Side chains at a minibinder interface with a YhcH/YjgK/YiaL family protein

The surface covered by the binder was a patchwork of strands, loops and a short helical stretch, with acidic, basic and hydrophobic side chains close together. It belonged to a YhcH/YjgK/YiaL family protein from unclassified Bdellovibrionales, and the binder was a 66-residue minibinder. Every structure and every effect on binding described here came from a prediction model, and none from a laboratory test.

Target sequence: MIYDLQKNWSVYFDSPLWKEIGRFVSSLSADVEEGEHEIGRSGVIGRVSSNQTRSRSGAKPEAHNQFIDIQIVLTGEEIILCQPREFCRTSDPYVSERDVEFFYPDAGIPGVELRLVPGAFAIFYPQDAHTPLLMPRNQAELVKKIVIKVPVGAAI

Starting binder: MELSPFETDEEFKERVQKTFELAKKYAKENGIKNPSYTETKKILKILGIKSNMPLIYHVRMALAAQ

Co-folded model of the target and the binder:
Amino acid sequence: MIYDLQKNWSVYFDSPLWKEIGRFVSSLSADVEEGEHEIGRSGVIGRVSSNQTRSRSGAKPEAHNQFIDIQIVLTGEEIILCQPREFCRTSDPYVSERDVEFFYPDAGIPGVELRLVPGAFAIFYPQDAHTPLLMPRNQAELVKKIVIKVPVGAAI
Amino acid sequence: MELSPFETDEEFKERVQKTFELAKKYAKENGIKNPSYTETKKILKILGIKSNMPLIYHVRMALAAQ
Repeated sequence: MIYDLQKNWSVYFDSPLWKEIGRFVSSLSADVEEGEHEIGRSGVIGRVSSNQTRSRSGAKPEAHNQFIDIQIVLTGEEIILCQPREFCRTSDPYVSERDVEFFYPDAGIPGVELRLVPGAFAIFYPQDAHTPLLMPRNQAELVKKIVIKVPVGAAI
Repeated sequence: MELSPFETDEEFKERVQKTFELAKKYAKENGIKNPSYTETKKILKILGIKSNMPLIYHVRMALAAQ
């Protein structure tokens, strides 16, 4: 798991693919069109959407096997909880078609709380169970975000 | 019998392979070379194949590897 400011991108990534993703990220603005954005020709897809933030109560952690998540807030804010996947108990078995596994929420599992704001980024690898779209304040608020899916095989 | 509610990894790999063969035939017949993700998604839609991002991605990569 990585959490940092977008201006520090080159601290973590030096390959041609990750530099290309970084240029795309630096070109994003709050008015970017919702939907799918193809990044280059490597099969990296970003999806821009607007969602209401939700209560932590009953929110399920999720993890992926085929793709690495890059999560970036364009407007608004969200909390994302991140816990070691290995410590989580599966509630919904992994489904290859959707590249997702869900887990029971458990505040007793150690982890980190990430506050995503414009200008920051978070990266979740397959070992990172994460619970996105949580309220930073006790109120549902609209967040516009992009989730970029990077194939695990391409990230090597 | 194959009434598991969830597709196994091996079943998904088989579906990727079958989908790739159909998409390959369509692309060849229509002069489409090295389709992008978006172009691959359109091909699968034309063929009536229901797909999510993982299937589209793997088919696209298989088409590119030729």

In the starting model, the binder's first helix and the loop before it lay against target Val95, Ser96 and Glu97. Its second helix met target Glu36, Glu38 and Ile45, while its third covered target Gly43, Phe67, Lys149 and Pro151. Each candidate carried binder substitutions made on the incumbent, the best design up to that point.

1. Against the incumbent, F12D/R60S/M61E was predicted to leave a poorer binder. In the first helix, Phe12 had packed against target Ser96 and Glu97; aspartate offered a hydrogen bond to Ser96 instead, while binder Asp9 lost its own. In the third helix, Ser60 gave up arginine's hydrogen bond to the target Arg41 backbone, and Glu61 made no lasting contact. An acid beside target Glu97 may also have been unwelcome.

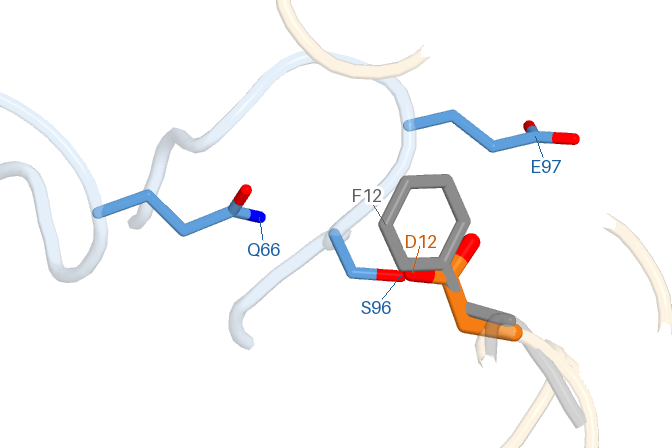
F12D near target Gln66, Ser96 and Glu97, with the old side chain gray, the new one orange and target residues blue. The close-ups each come from a single predicted structure, whose polar contacts are dashed; the description keeps to bonds found in a majority of the models.

2. P35I/Y37V/M61I was likely a large setback, with no reliable bound arrangement predicted. Binder Pro35 and Met61 had only grazed the target, whereas Tyr37 in the second helix had rested on target Glu38 and Ile45. The smaller, branched valine may have covered that strand surface poorly, although the three changes could not be separated.

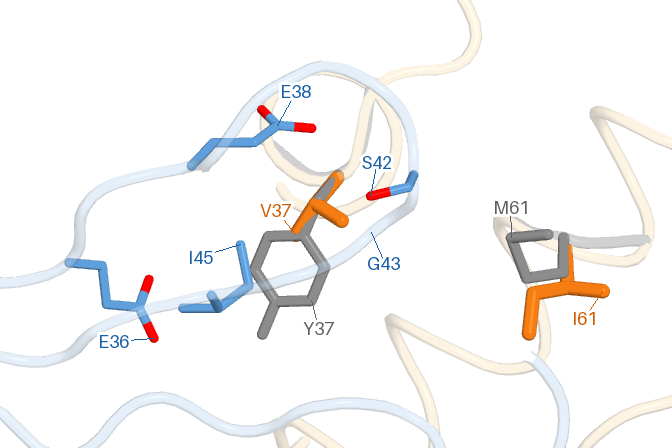
Y37V/M61I overlaid on the earlier pose, with target Glu36, Glu38, Ser42, Gly43 and Ile45.

3. Next came F12S/R60S, which was predicted to bind far more weakly than the incumbent. Binder Ser12 traded ring packing for a hydrogen bond to the target Glu97 backbone, and Ser60 again held nothing. New contacts appeared around target Ser96 to Arg98, but binder Asn34 and Tyr37 released target Arg41 and Glu38, suggesting that the binder had shifted away from the strands.

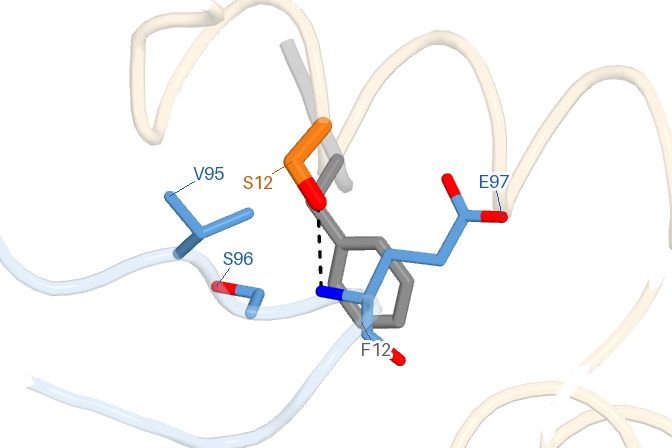
F12S near target Val95, Ser96 and Glu97, with the old binder overlaid on the new pose.

4. For D9L/S36N, predicted binding was on par with the incumbent's. Leucine at loop position 9 lost aspartate's hydrogen bond to target Ser96, while binder Asn36, like serine, only brushed target Glu38 and Arg41. Binder Tyr37 gained a hydrogen bond to target Glu36, perhaps offsetting the loss. The starting design stayed in place.

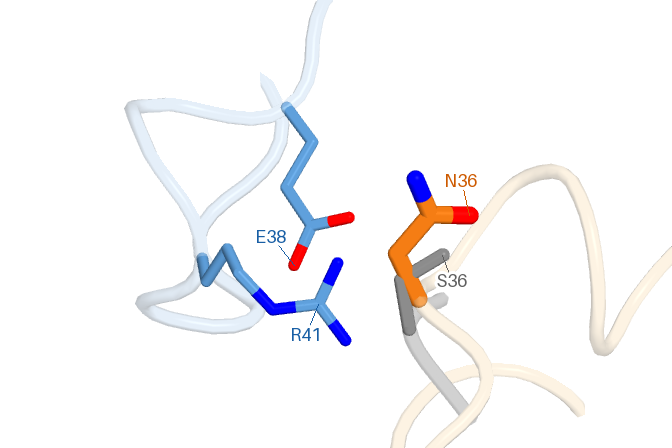
S36N beside target Glu38 and Arg41.

5. F6M/F12S/S36Y was predicted to leave a much poorer binder, and the model found no dependable pose. Two binder rings were gone, Phe6 from target Val95 and Phe12 from target Ser96 and Glu97, while a bulky tyrosine entered a peripheral loop. Lost packing was a plausible cause, though not an isolated one.

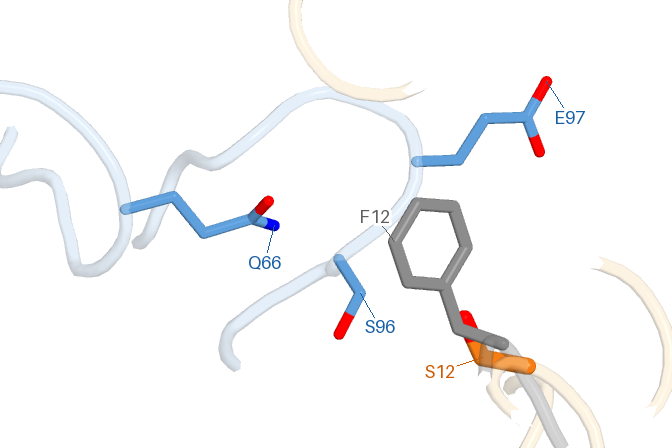
F12S overlaid on the earlier pose, with target Gln66, Ser96 and Glu97.

6. Y37L/K41E was likely a major setback, again without a credible modelled complex. Leucine removed the ring lying on target Glu38 and Ile45. Binder Lys41 had formed a salt bridge with target Glu36, so glutamate presumably turned attraction into repulsion along this acidic strand.

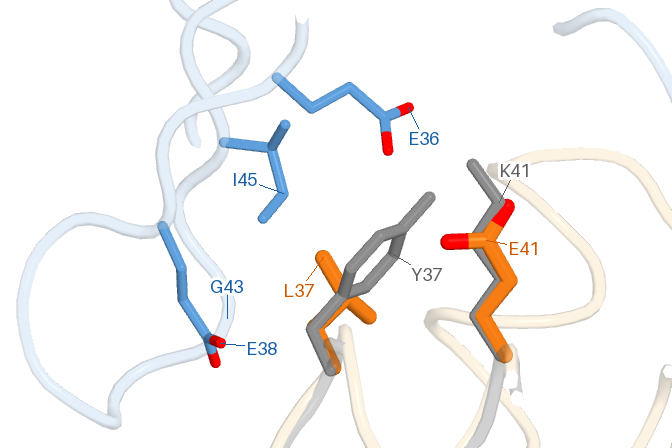
Y37L/K41E overlaid on the earlier pose, with target Glu36, Glu38, Gly43 and Ile45.

7. Y37H/M53L was evaluated and was expected to bind more strongly than the incumbent. Binder His37 kept tyrosine's packing and its backbone hydrogen bond to target Glu38, and added a hydrogen bond to target Glu36. In the third helix, Leu53 retained methionine's contacts with target Phe67 and Lys149 and also reached Ile45, apparently filling that hydrophobic patch better. Either change could have helped, and both were carried forward.

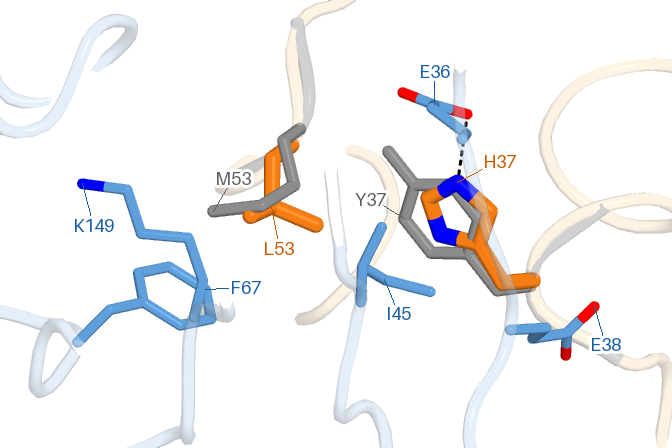
Y37H/M53L with target Glu36, Glu38, Ile45, Phe67 and Lys149.

8. With F12Y/P35L, computed binding was far weaker than the incumbent's. Binder Tyr12 packed on target Ser96 and Glu97 as phenylalanine had. Leu35, however, fell out of touch with target Arg41, which also lost its backbone hydrogen bond to binder Asn34 and its packing against binder Arg60. The rigid proline may have been holding this binder loop in shape.

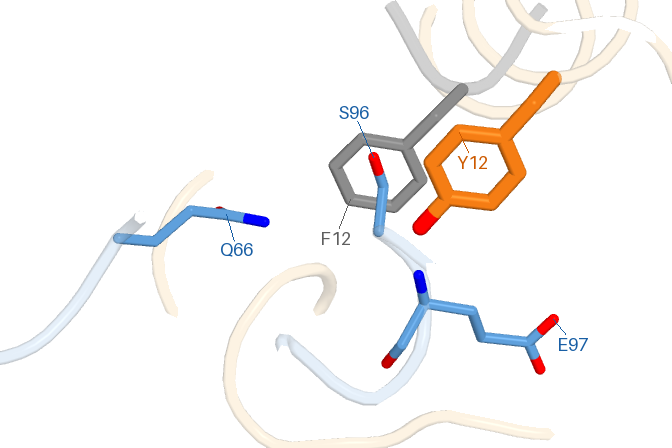
F12Y near target Gln66, Ser96 and Glu97.

9. Relative to the incumbent, F12L/S36T was predicted to give a much poorer binder. Binder Leu12 reached target Glu97 but no longer Ser96, and Thr36 grazed only target Glu38. Binder Asp9 lost its hydrogen bond to target Ser96, and packing by binder Asn52 and Arg60 lapsed. Hydrophobicity alone seemed an inadequate substitute for the broad ring.

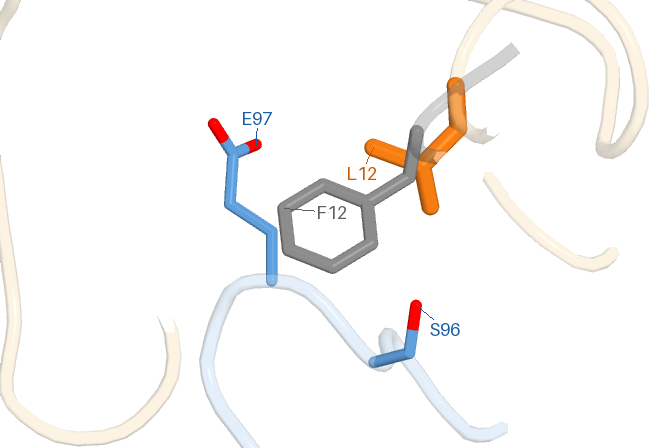
F12L near target Ser96 and Glu97, with the old binder overlaid on the new pose.

10. D9S/N52R was likely an improvement. Binder Ser9 held target Ser96 through a backbone hydrogen bond, and the same loop gained contacts with target Asn65, Gln66 and Pro126. At loop position 52, arginine abandoned asparagine's hydrogen bonds to target Glu97 and lay against target Arg98. Arginines can stack despite their like charges, and shedding an acid near Glu97 may have helped too. This candidate became the incumbent.

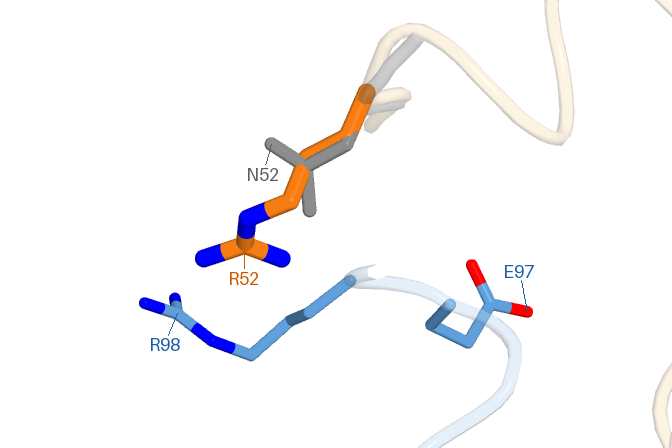
N52R beside target Glu97 and Arg98.

11. F6Y/F12R/R60K was computed to bind far more weakly than the incumbent. Binder Arg12 replaced ring packing with a hydrogen bond to target Ser96 and a salt bridge to Glu97. Binder Lys60 kept the bond to the target Arg41 backbone and packed on Gly43. Yet Tyr6 left target Pro126, and binder Glu7 and Thr8 lost their hold as well. The new salt bridge apparently could not make up for a loosened loop.

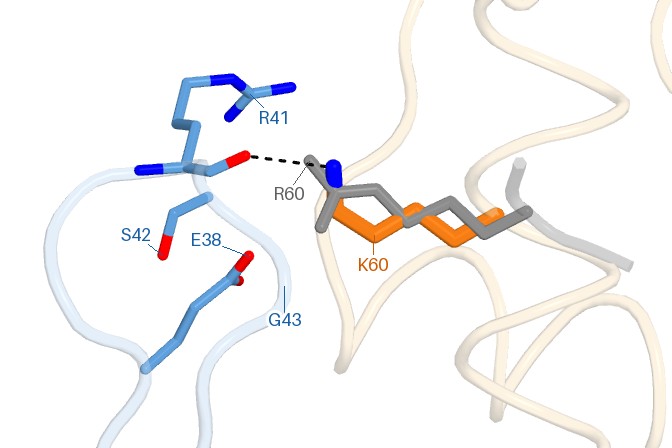
R60K near target Glu38, Arg41, Ser42 and Gly43.

12. The predicted binding of R52H/L53F/L55A was weaker than the incumbent's. Binder His52 packed on target Glu97 and Arg98, Phe53 met the same partners as leucine, and position 55 had no lasting contact in either form. Binder Thr38 lost its hydrogen bond to target Glu38, and Arg60 its packing on target Arg41, perhaps because the larger ring at 53 nudged the helices.

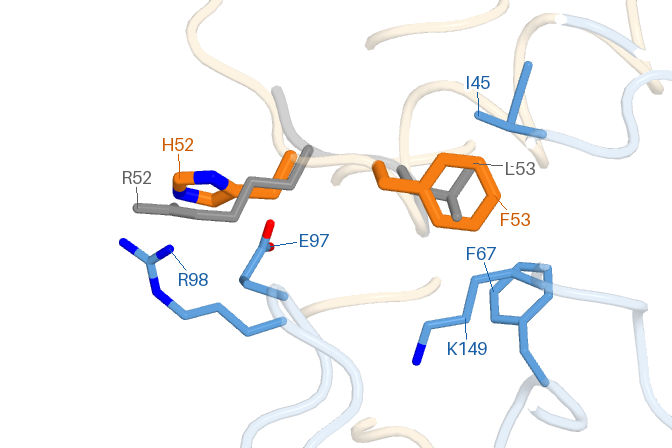
L53F/R52H with target Ile45, Phe67, Glu97, Arg98 and Lys149.

13. F12K/Y57D/R60Y was predicted to leave a far poorer binder, which the model could not place with confidence. In the third helix, Tyr57 had covered target Gly43, Phe67 and Pro151, a nonpolar surface where aspartate would be costly to bury. The Phe12 ring and the Arg60 hydrogen bond to target Arg41 were removed at the same time.

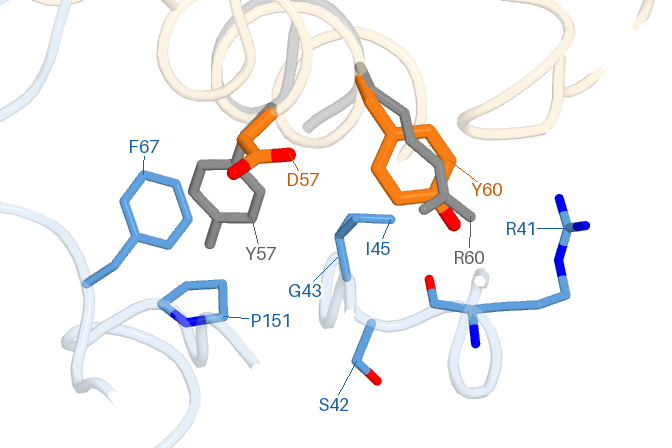
Y57D/R60Y overlaid on the earlier pose, with target Arg41, Ser42, Gly43, Ile45, Phe67 and Pro151.

14. T8N/H37Y/R60M was likely a step forward. In the binder's first loop, Asn8 added hydrogen bonds to target Gln66 and Ser96, where threonine had only packed, although binder Phe6 and Glu7 let go of target Pro126 and Asn65. Restoring Tyr37 cost the hydrogen bond to target Glu36 but kept the other strand contacts. Binder Met60 gave up target Arg41 and settled on Gly43, plausibly relieving repulsion while still providing packing. All three were carried forward.

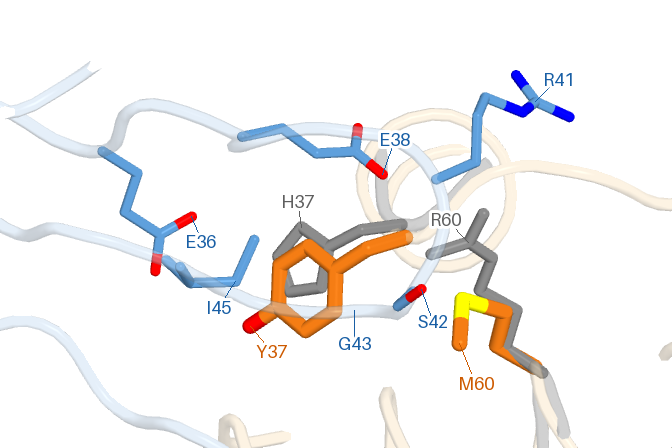
H37Y/R60M with target Glu36, Glu38, Arg41, Ser42, Gly43 and Ile45.

15. R52L/L53I was expected to bind much more weakly than the incumbent, and no trustworthy pose emerged. Leucine removed the binder arginine that had lain against target Arg98. Isoleucine branches nearer the backbone than leucine and may have fitted poorly among target Ile45, Phe67 and Lys149. Neither was tested alone.

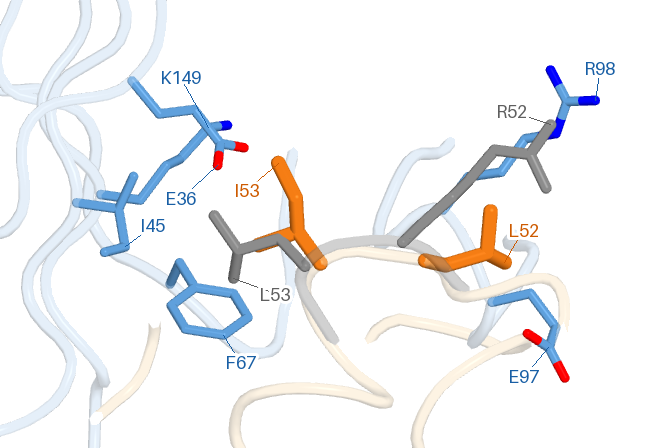
L53I/R52L overlaid on the earlier pose, with target Glu36, Ile45, Phe67, Glu97, Arg98 and Lys149.

16. For Y37P/Y57K, predicted binding fell far below the incumbent's, with no convincing placement. Proline lacks both a backbone amide hydrogen and an aromatic ring, so it probably disrupted the attachment to target Glu38 and Ile45. Lysine brought a charge to the site over target Phe67 and Pro151.

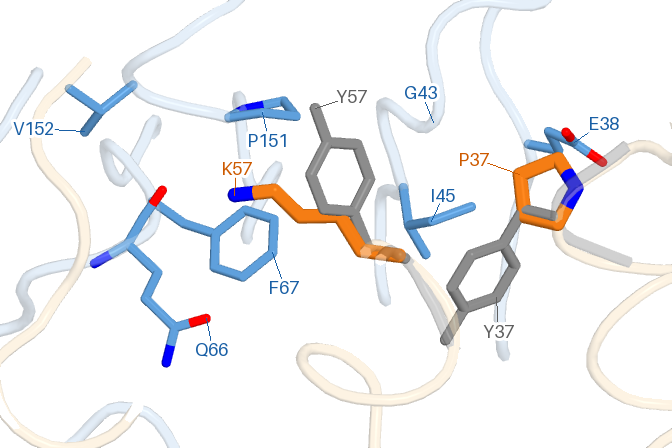
Y37P/Y57K overlaid on the earlier pose, with target Glu38, Gly43, Ile45, Gln66, Phe67, Pro151 and Val152.

17. Against the incumbent, P54E/Y57K was predicted to yield a much poorer binder, whose position remained uncertain. Binder Pro54 had packed between target Phe67 and Glu97, so glutamate presumably faced both a hydrophobic ring and a like charge. With Tyr57 also replaced, the third helix had less nonpolar surface to offer.

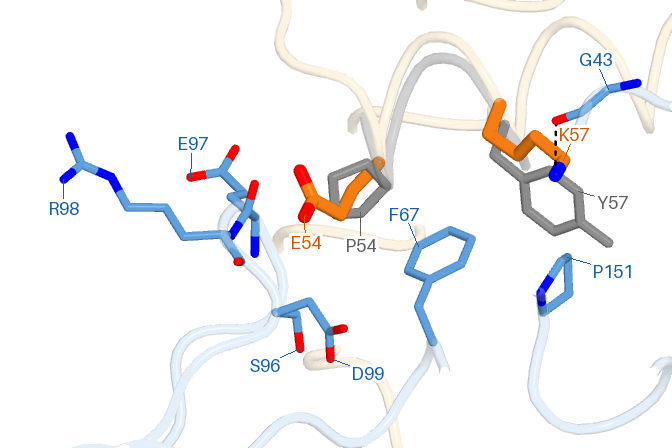
P54E/Y57K with target Gly43, Phe67, Ser96, Glu97, Arg98, Asp99 and Pro151.

18. N8Q/R52K/Y57F was likely a large setback. Binder Gln8 kept both of asparagine's hydrogen-bond partners but stopped packing on target Ser96. Binder Lys52 still lay on target Arg98, Phe57 retained tyrosine's partners, and Phe6 regained target Pro126. These modest contact changes did not explain so large a predicted drop.

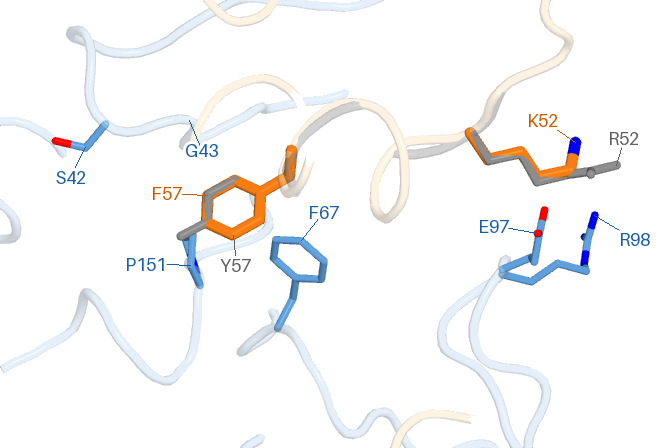
Y57F/R52K with target Ser42, Gly43, Phe67, Glu97, Arg98 and Pro151.

The best design overall was candidate 14, which differed from the start by T8N/D9S/N52R/M53L/R60M. It was predicted to bind far better than the starting design, through a confidently modelled interface.

Final binder: MELSPFENSEEFKERVQKTFELAKKYAKENGIKNPSYTETKKILKILGIKSRLPLIYHVMMALAAQ

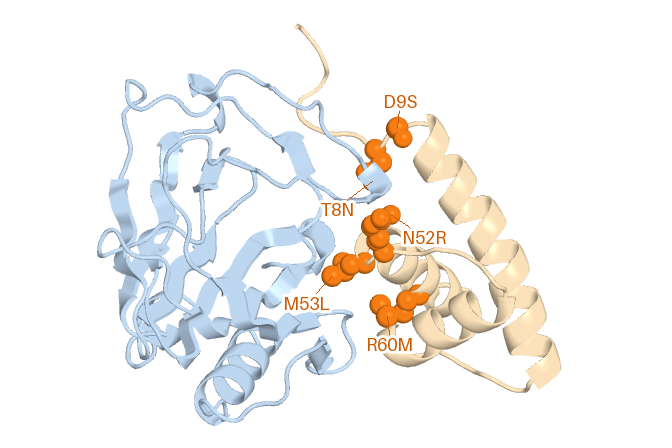
The final complex, with the target pale blue, the binder pale orange and side chains that differ from the start as orange spheres.

The predictions favored a binder that covered the target's Ile45, Phe67 and Pro151 patch with leucine at 53, proline at 54 and tyrosine at 57, with methionine at 60 over target Gly43. Along the acidic strand, they favored a flat ring at binder position 37, tyrosine or histidine, with Thr38 bonded to target Glu38 and Lys41 paired with target Glu36. Around target Gln66 and Ser96 to Arg98, the preferred set was phenylalanine at 12, small polar residues at 8 and 9, Arg15 opposite target Glu97, and arginine at 52.

Because substitutions always came in groups, these preferences remained inferences. The predictions argued against replacing binder Phe12, Pro35 or Tyr57, against nonaromatic residues at 37, and against charges on the nonpolar patch or acids facing the target's glutamates. Even conservative swaps warranted caution, since retaining contacts did not guarantee retaining predicted affinity.